# Mutating a minibinder against a DUF7173 domain-containing protein

The starting design is a 65-residue minibinder with three helices. Its target is a DUF7173 domain-containing protein, possibly just one domain of it, and the prediction does not settle how the binder sits there.

Target sequence: MRSFTSPTTGEVVEMTDAQFAAFHDETLAKWEASKTALDAAKEAEMTLRKLYVALASDPTKQKGTENIALNNGYKAKVVKKINYGFVKGPDEKTDWEAVMSAQDEIEATGNEGAFIAERLFKWEATLSVSEYNKLDVSNPTQAKIKKIADRVIVTTEGAPTLEIIAPKSR

Starting binder sequence: MTAQEAIEVLMRIAEMKAILAAVHEKLERNPKGSLFGEPAFDEEALEKATSMLAEVLEKIKEALQ

Co-folded model of the target and the binder:
Amino acid sequence: MRSFTSPTTGEVVEMTDAQFAAFHDETLAKWEASKTALDAAKEAEMTLRKLYVALASDPTKQKGTENIALNNGYKAKVVKKINYGFVKGPDEKTDWEAVMSAQDEIEATGNEGAFIAERLFKWEATLSVSEYNKLDVSNPTQAKIKKIADRVIVTTEGAPTLEIIAPKSR
Amino acid sequence: MTAQEAIEVLMRIAEMKAILAAVHEKLERNPKGSLFGEPAFDEEALEKATSMLAEVLEKIKEALQ
């Protein structure tokens, strides 16, 4: 027998384990349906947005803003963007060796190249959570390292994730 | 599909997304609410939004053919 109390009204509902299992399954099914529908709506919006832009905008412009008049006196503001990124290696991750080699070559062109390279490529630190979690406080050196790292590391609770995994085929 | 038809369907999608996002958020935050006579979410709204979405997806599929 499970008991639940409303935080709003104080009402108490009691149910057997079997009744709770049914409620749990129904609630989970409704959650999955709502997530699936929301994801499908997001995909439909993206697909139609691209279609509208392809149909309504100037096809010769690859970037920039275009305002398209609508029938109701409103306008559709279309902003086309070009995304810039780095080449990827065989693992589909950024080929950092190629990027560093290009930076070195640019620096080698001379003083102007060195100045440009410093501004053209920006490097930002990211935290390796796995290496941070490996720090062993029973080791005096690693304990000191963790104390220093903790001056700049902040933790917060993130949103939980939920995934329903289909059973494997019979 | 024409540009006018696409923008009209996009406005309908915006309404459906708002409904679906509210339903999904309610279920994530308070899955036990229905046990106390509170609707966990608007089931009729979810059904209508899902039906409209199915119609929209068919229109998109046909337009991309």

All structures here are predicted, and every outcome is computed from them rather than measured.

## L to A at position 35

Problem: Binder L35, in helix 2, has no reliably known contacts. What does trimming it to a methyl group do?

Solution: The result is a predicted loss, so the starting design stays. The mutant cannot be placed reliably either, so contacts offer no explanation.

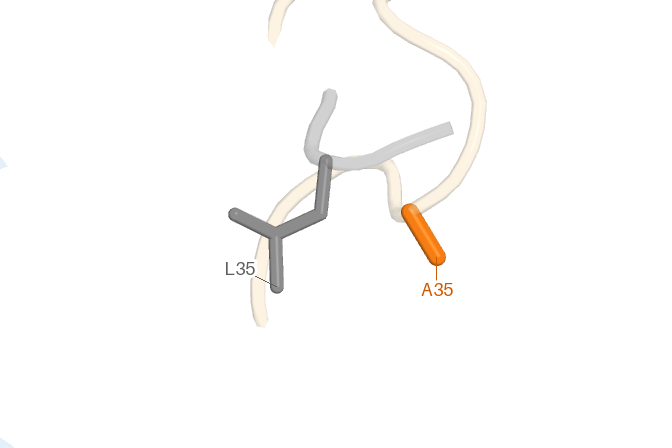
L to A at position 35, with the old binder overlaid on the new pose, the old side chain gray and the new one orange; target residues, otherwise blue, are too distant to appear. In every panel, a dashed line is a polar contact in that particular model; only those that persist from model to model count as bonds in the text.

## L to K at position 35

Problem: With its partners still unknown, how does binder L35 compare with a flexible, positively charged K?

Solution: K brings a predicted loss and is dropped. The binder's placement remains uncertain, as does the cause.

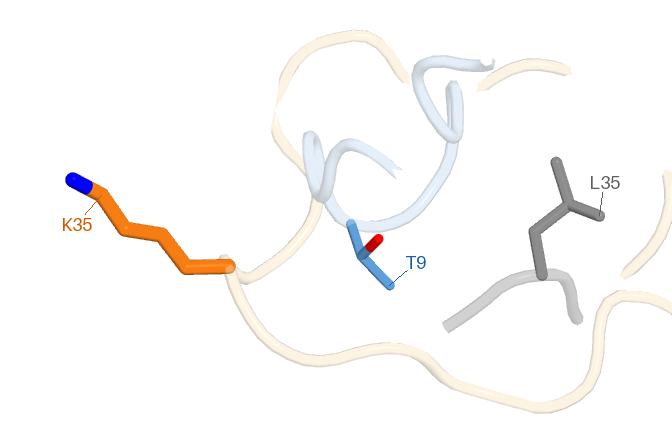
L to K at position 35, with the old binder overlaid on the new pose, near target T9.

## L to W at position 35 and E to Q at position 43

Problem: Neither binder L35 nor E43, in helix 3, has assignable contacts. What follows from enlarging the first and neutralizing the second?

Solution: Together they give a predicted loss, and neither is kept. There is no dependable pose, and their effects cannot be separated.

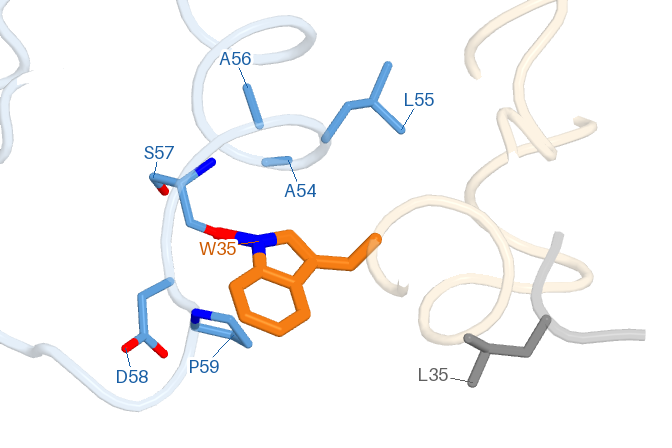
L to W at position 35, with the old binder overlaid on the new pose, beside target residues A54 through P59.

## A to G at position 3

Problem: Binder A3 lies at the start of helix 1, its contacts unresolved. Does its methyl group matter?

Solution: Removing it causes a predicted loss, so A3 stays. No trustworthy contacts emerge, but G makes a backbone more flexible and may fray the helix.

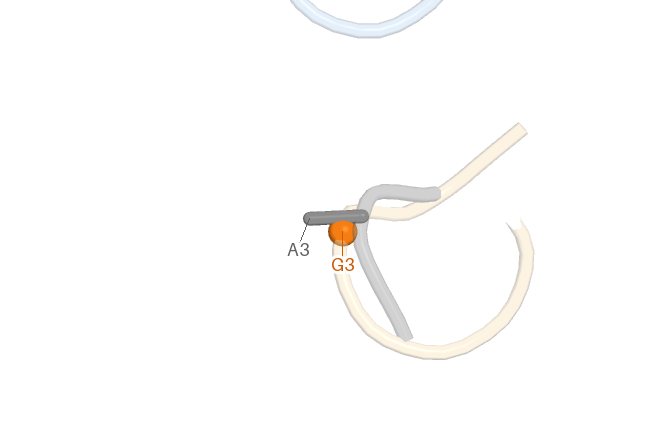
A to G at position 3, with the old binder overlaid on the new pose and no target residue near enough to draw.

## I to K at position 13

Problem: Binder I13 is a branched hydrophobic residue in helix 1 with no established partners. How does a positive charge fare here?

Solution: The mutant shows a predicted loss and is set aside. Its position on the target is too uncertain to suggest why.

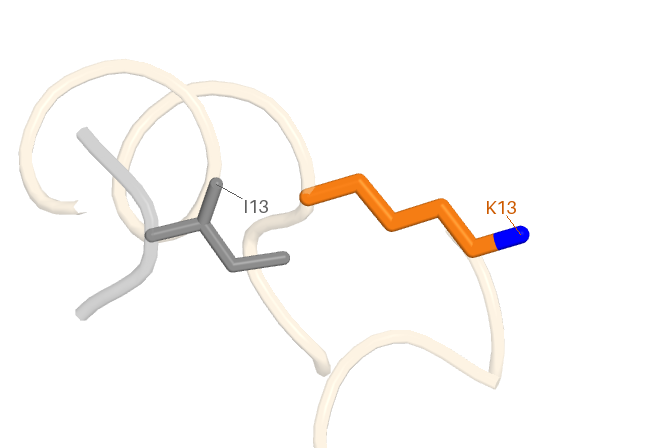
I to K at position 13, with the old binder overlaid on the new pose and no target residue within drawing range.

## L to G at position 35

Problem: What happens when binder L35, its contacts still undefined, loses its side chain entirely?

Solution: A predicted loss follows, again without a reliable pose, and L35 stays. Since A, K and G all do worse alone, this helix 2 position may prefer a sizeable hydrophobic side chain.

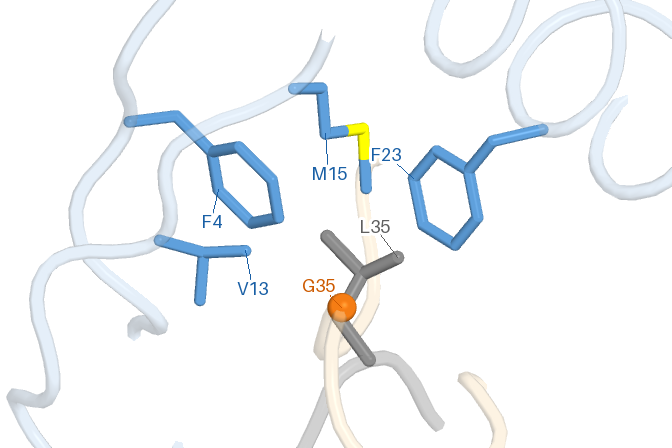
L to G at position 35, with target F4, V13, M15 and F23.

## L to W at position 10 and F to E at position 41

Problem: Binder L10, in helix 1, and F41, in a loop, have no settled contacts. What comes of adding bulk to one and making the other acidic?

Solution: The pair produces a predicted loss, leaving the starting design in place. Crowding by W or removal of the F ring could be responsible, but the uncertain pose cannot decide this.

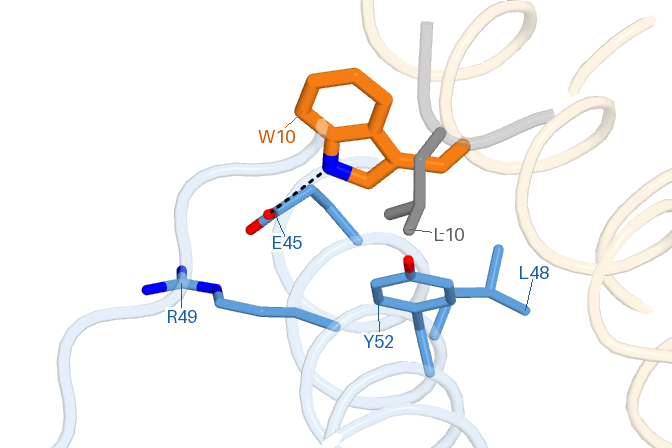
L to W at position 10, with target E45, L48, R49 and Y52.

## L to D at position 27

Problem: Binder L27 sits late in helix 1, its partners undetermined. Does a short acidic side chain suit it?

Solution: This is a predicted loss, and L27 is retained. Contacts remain unclear, though D is a poor helix former and offers little hydrophobic surface, either of which might matter.

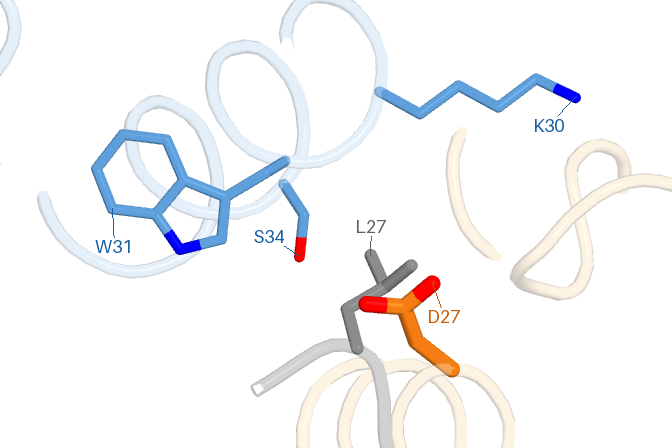
L to D at position 27, with target K30, W31 and S34.

## E to D at position 38

Problem: Binder E38 is a loop residue with no reliably known contacts. What does shortening it, while keeping its charge, do?

Solution: It yields a large predicted gain, and this mutant becomes the best design so far. The binder now takes a well-defined pose, yet D38 makes no consistent contact with the target. An effect on loop shape is conceivable, but the contacts do not explain the gain.

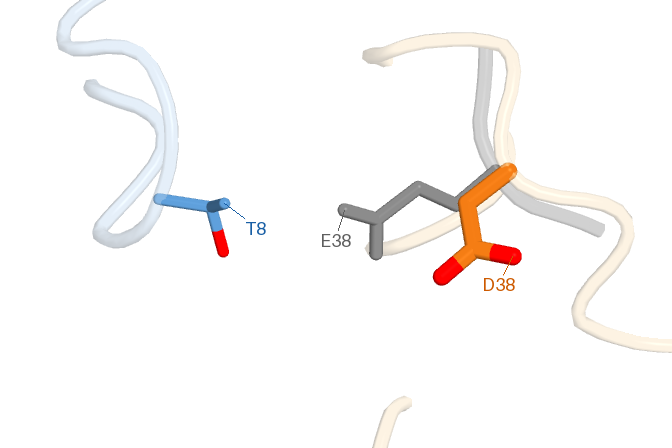
E to D at position 38, with target T8.

## L to F at position 46

Problem: In the design carrying D38, binder L46 in helix 3 rests against target S34. How does an aromatic ring compare?

Solution: The ring gives a predicted gain and is carried forward with D38. F46 touches target A33 and A37 as well as S34, while binder H24 loses contact with target L38. These small target side chains probably leave a shallow patch on their helix that a broad ring covers better.

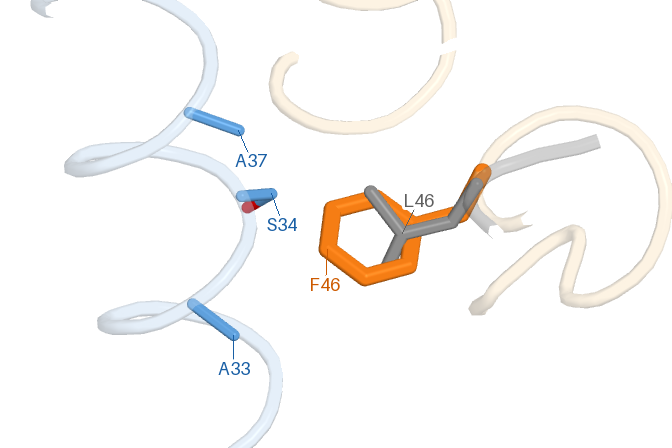
L to F at position 46, with target A33, S34 and A37.

## D to E at position 38

Problem: Binder D38 has no lasting partner on the target. With F46 present, what happens when this loop position returns to E?

Solution: The prediction is essentially unchanged, so D38 stays. E38 also lacks a regular target contact; elsewhere, binder M16 meets target A41 and binder M1 leaves target L48. The earlier advantage of D apparently depends on the rest of the sequence, which argues against a specific need for it.

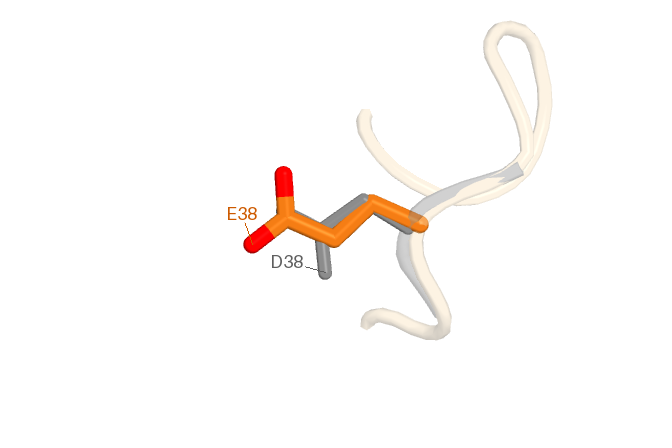
D to E at position 38, with no target residue close enough to show.

## A to Q at position 21 and K to L at position 32

Problem: Binder A21, in helix 1, touches target L38, and binder K32, in helix 2, touches target F4. What follows from making the first polar and the second hydrophobic?

Solution: There is no clear predicted change, and neither mutation is kept. Q21 still meets target L38, while L32 reaches target F23 as well as F4. The added contact may be worth little, or the mutations may offset each other.

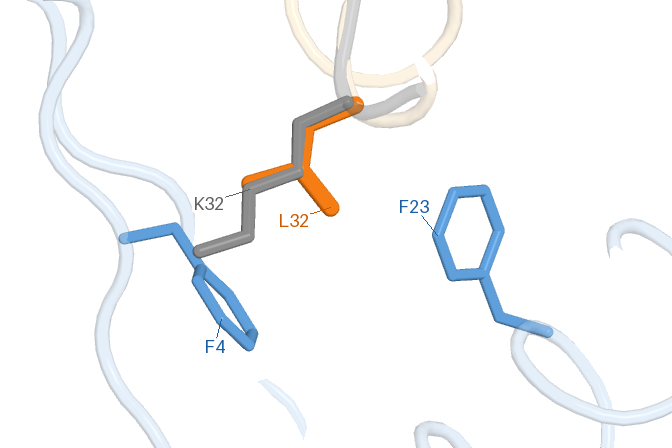
K to L at position 32, with target F4 and F23.

## I to A at position 13 and A to Q at position 14

Problem: In helix 1, binder I13 lies against target A44, E45 and L48, while binder A14 has no consistent partner. What happens if the first shrinks and the second grows?

Solution: A predicted gain adds both mutations to the best design so far. A13 touches only target E45, and Q14 both leans on that residue and hydrogen-bonds to it. Binder M16 gains target A41 and binder H24 regains target L38, although binder K17 approaches the like-charged target R49. Binder M1, A3 and A21 lose target L48, Y52 and L38, respectively.

The Q amide plausibly suits the target's carboxylate, and the smaller A13 may let the helix settle differently. Neither mutation is tested alone, so the credit belongs to the pair.

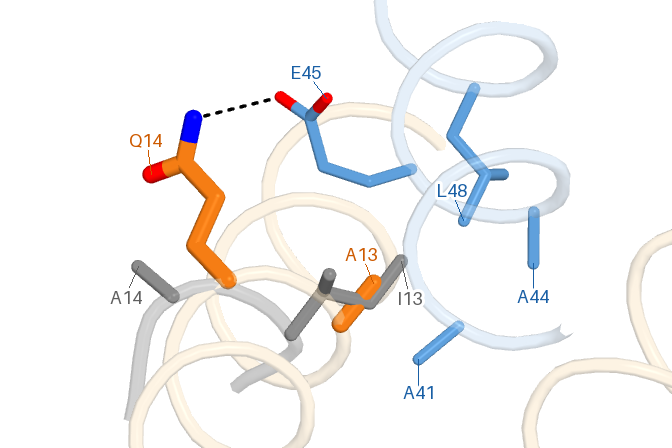
I to A at position 13 and A to Q at position 14, with target A41, A44, E45 and L48.

## L to A at position 10 and E to I at position 28

Problem: Binder L10 nestles among target E45, L48 and R49. Farther along helix 1, binder E28 touches target W31 and hydrogen-bonds to it. How does a mutant with A and I in their places fare?

Solution: It suffers a large predicted loss and is discarded. The binder can no longer be placed reliably. A offers less packing surface than L, and the I side chain cannot hydrogen-bond, so one or both mutations may remove an anchor.

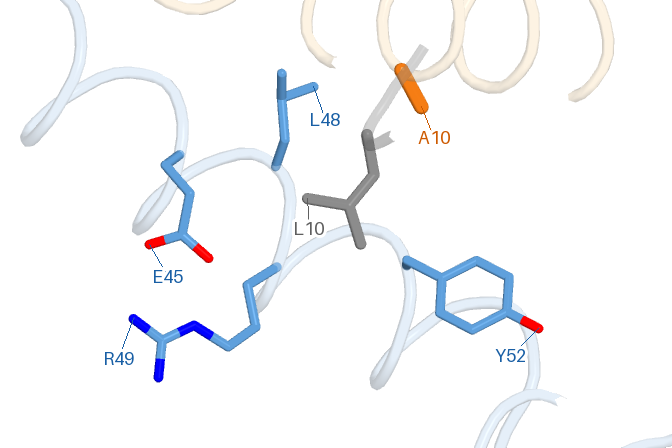
L to A at position 10, with target E45, L48, R49 and Y52.

## V to M at position 9

Problem: Binder V9, in helix 1, contacts target L48. Does a longer, more flexible hydrophobic side chain make a difference?

Solution: Predicted binding stays about level, so V9 remains. M9 meets the same target residue, and binder K17 loses its packing against target E45. The extra length seems to find nothing new to cover.

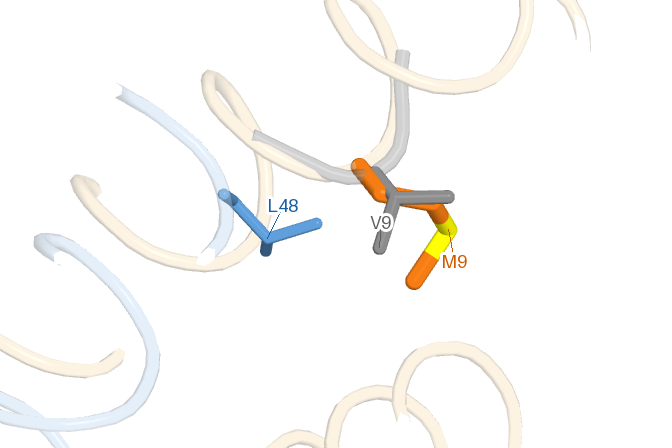
V to M at position 9, with target L48.

## A to K at position 3

Problem: Binder A3 sits against target L55 and A56. What does a long, charged side chain do at this end of helix 1?

Solution: Neither a predicted gain nor a loss emerges, and A3 is kept. K3 touches target A56 but not L55, while binder L10 picks up target Y52. At this edge of the interface, the charge can probably point into solvent.

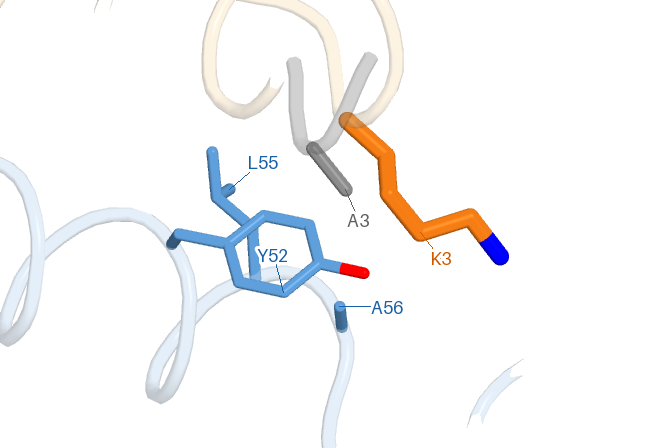
A to K at position 3, with target Y52, L55 and A56.

## I to F at position 7

Problem: Binder I7, in helix 1, rests on target Y52 and L70. How does an aromatic replacement fare?

Solution: The predicted outcome is much the same, and I7 stays. F7 keeps the same partners, and binder L10 adds target Y52. Either hydrophobic side chain appears to cover this patch adequately.

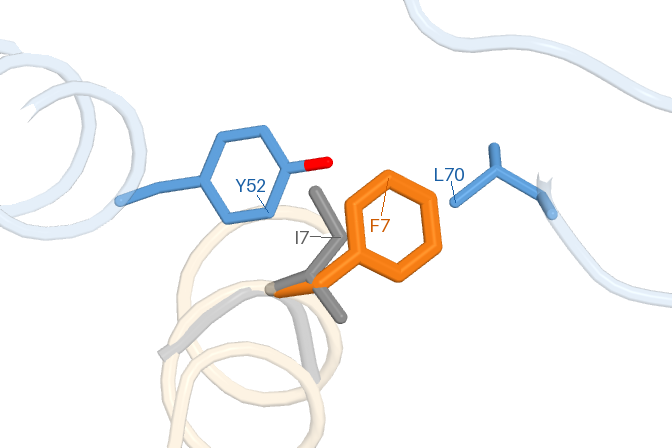
I to F at position 7, with target Y52 and L70.

## The resulting design and what the target wants

The best design overall is: MTAQEAIEVLMRAQEMKAILAAVHEKLERNPKGSLFGDPAFDEEAFEKATSMLAEVLEKIKEALQ

It carries I to A at position 13, A to Q at position 14, E to D at position 38 and L to F at position 46. Together these give a large predicted gain over the start and a confidently modelled interface.

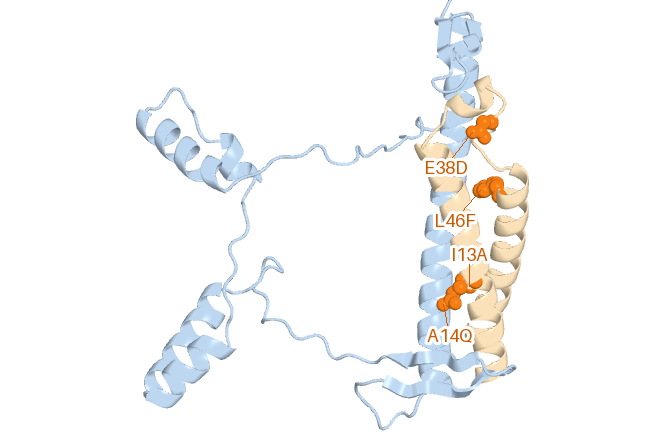
The whole final complex, with the target pale blue, the binder pale orange and the side chains that differ from the start as orange spheres.

The predictions favor a binder whose first helix runs along the target's helical surface from K30 to A56. Hydrophobic side chains at binder positions 7, 9 and 10 cover the region around target L48 and Y52, with no evident benefit from enlarging 7 or 9. A small residue at 13 paired with a hydrogen-bonding Q14 suits target E45, which also forms a salt bridge with binder K17. Farther along, binder H24 and E28 hydrogen-bond to target S34 and W31, respectively.

In helix 3, the predictions favor an aromatic ring at binder position 46, over target A33, S34 and A37, while the untested binder L53 and I60 extend the hydrophobic contact. In helix 2, binder L35 meets target F4 and F23, and binder F36 covers the target's strands around F4 and V13. With F46 present, either D or E serves at binder position 38.

The strongest predicted warning is against shrinking binder L10 while making E28 hydrophobic. Less certain, because they come from designs without a settled pose, are the warnings against A, G or K at binder position 35, G at 3, K at 13 and D at 27.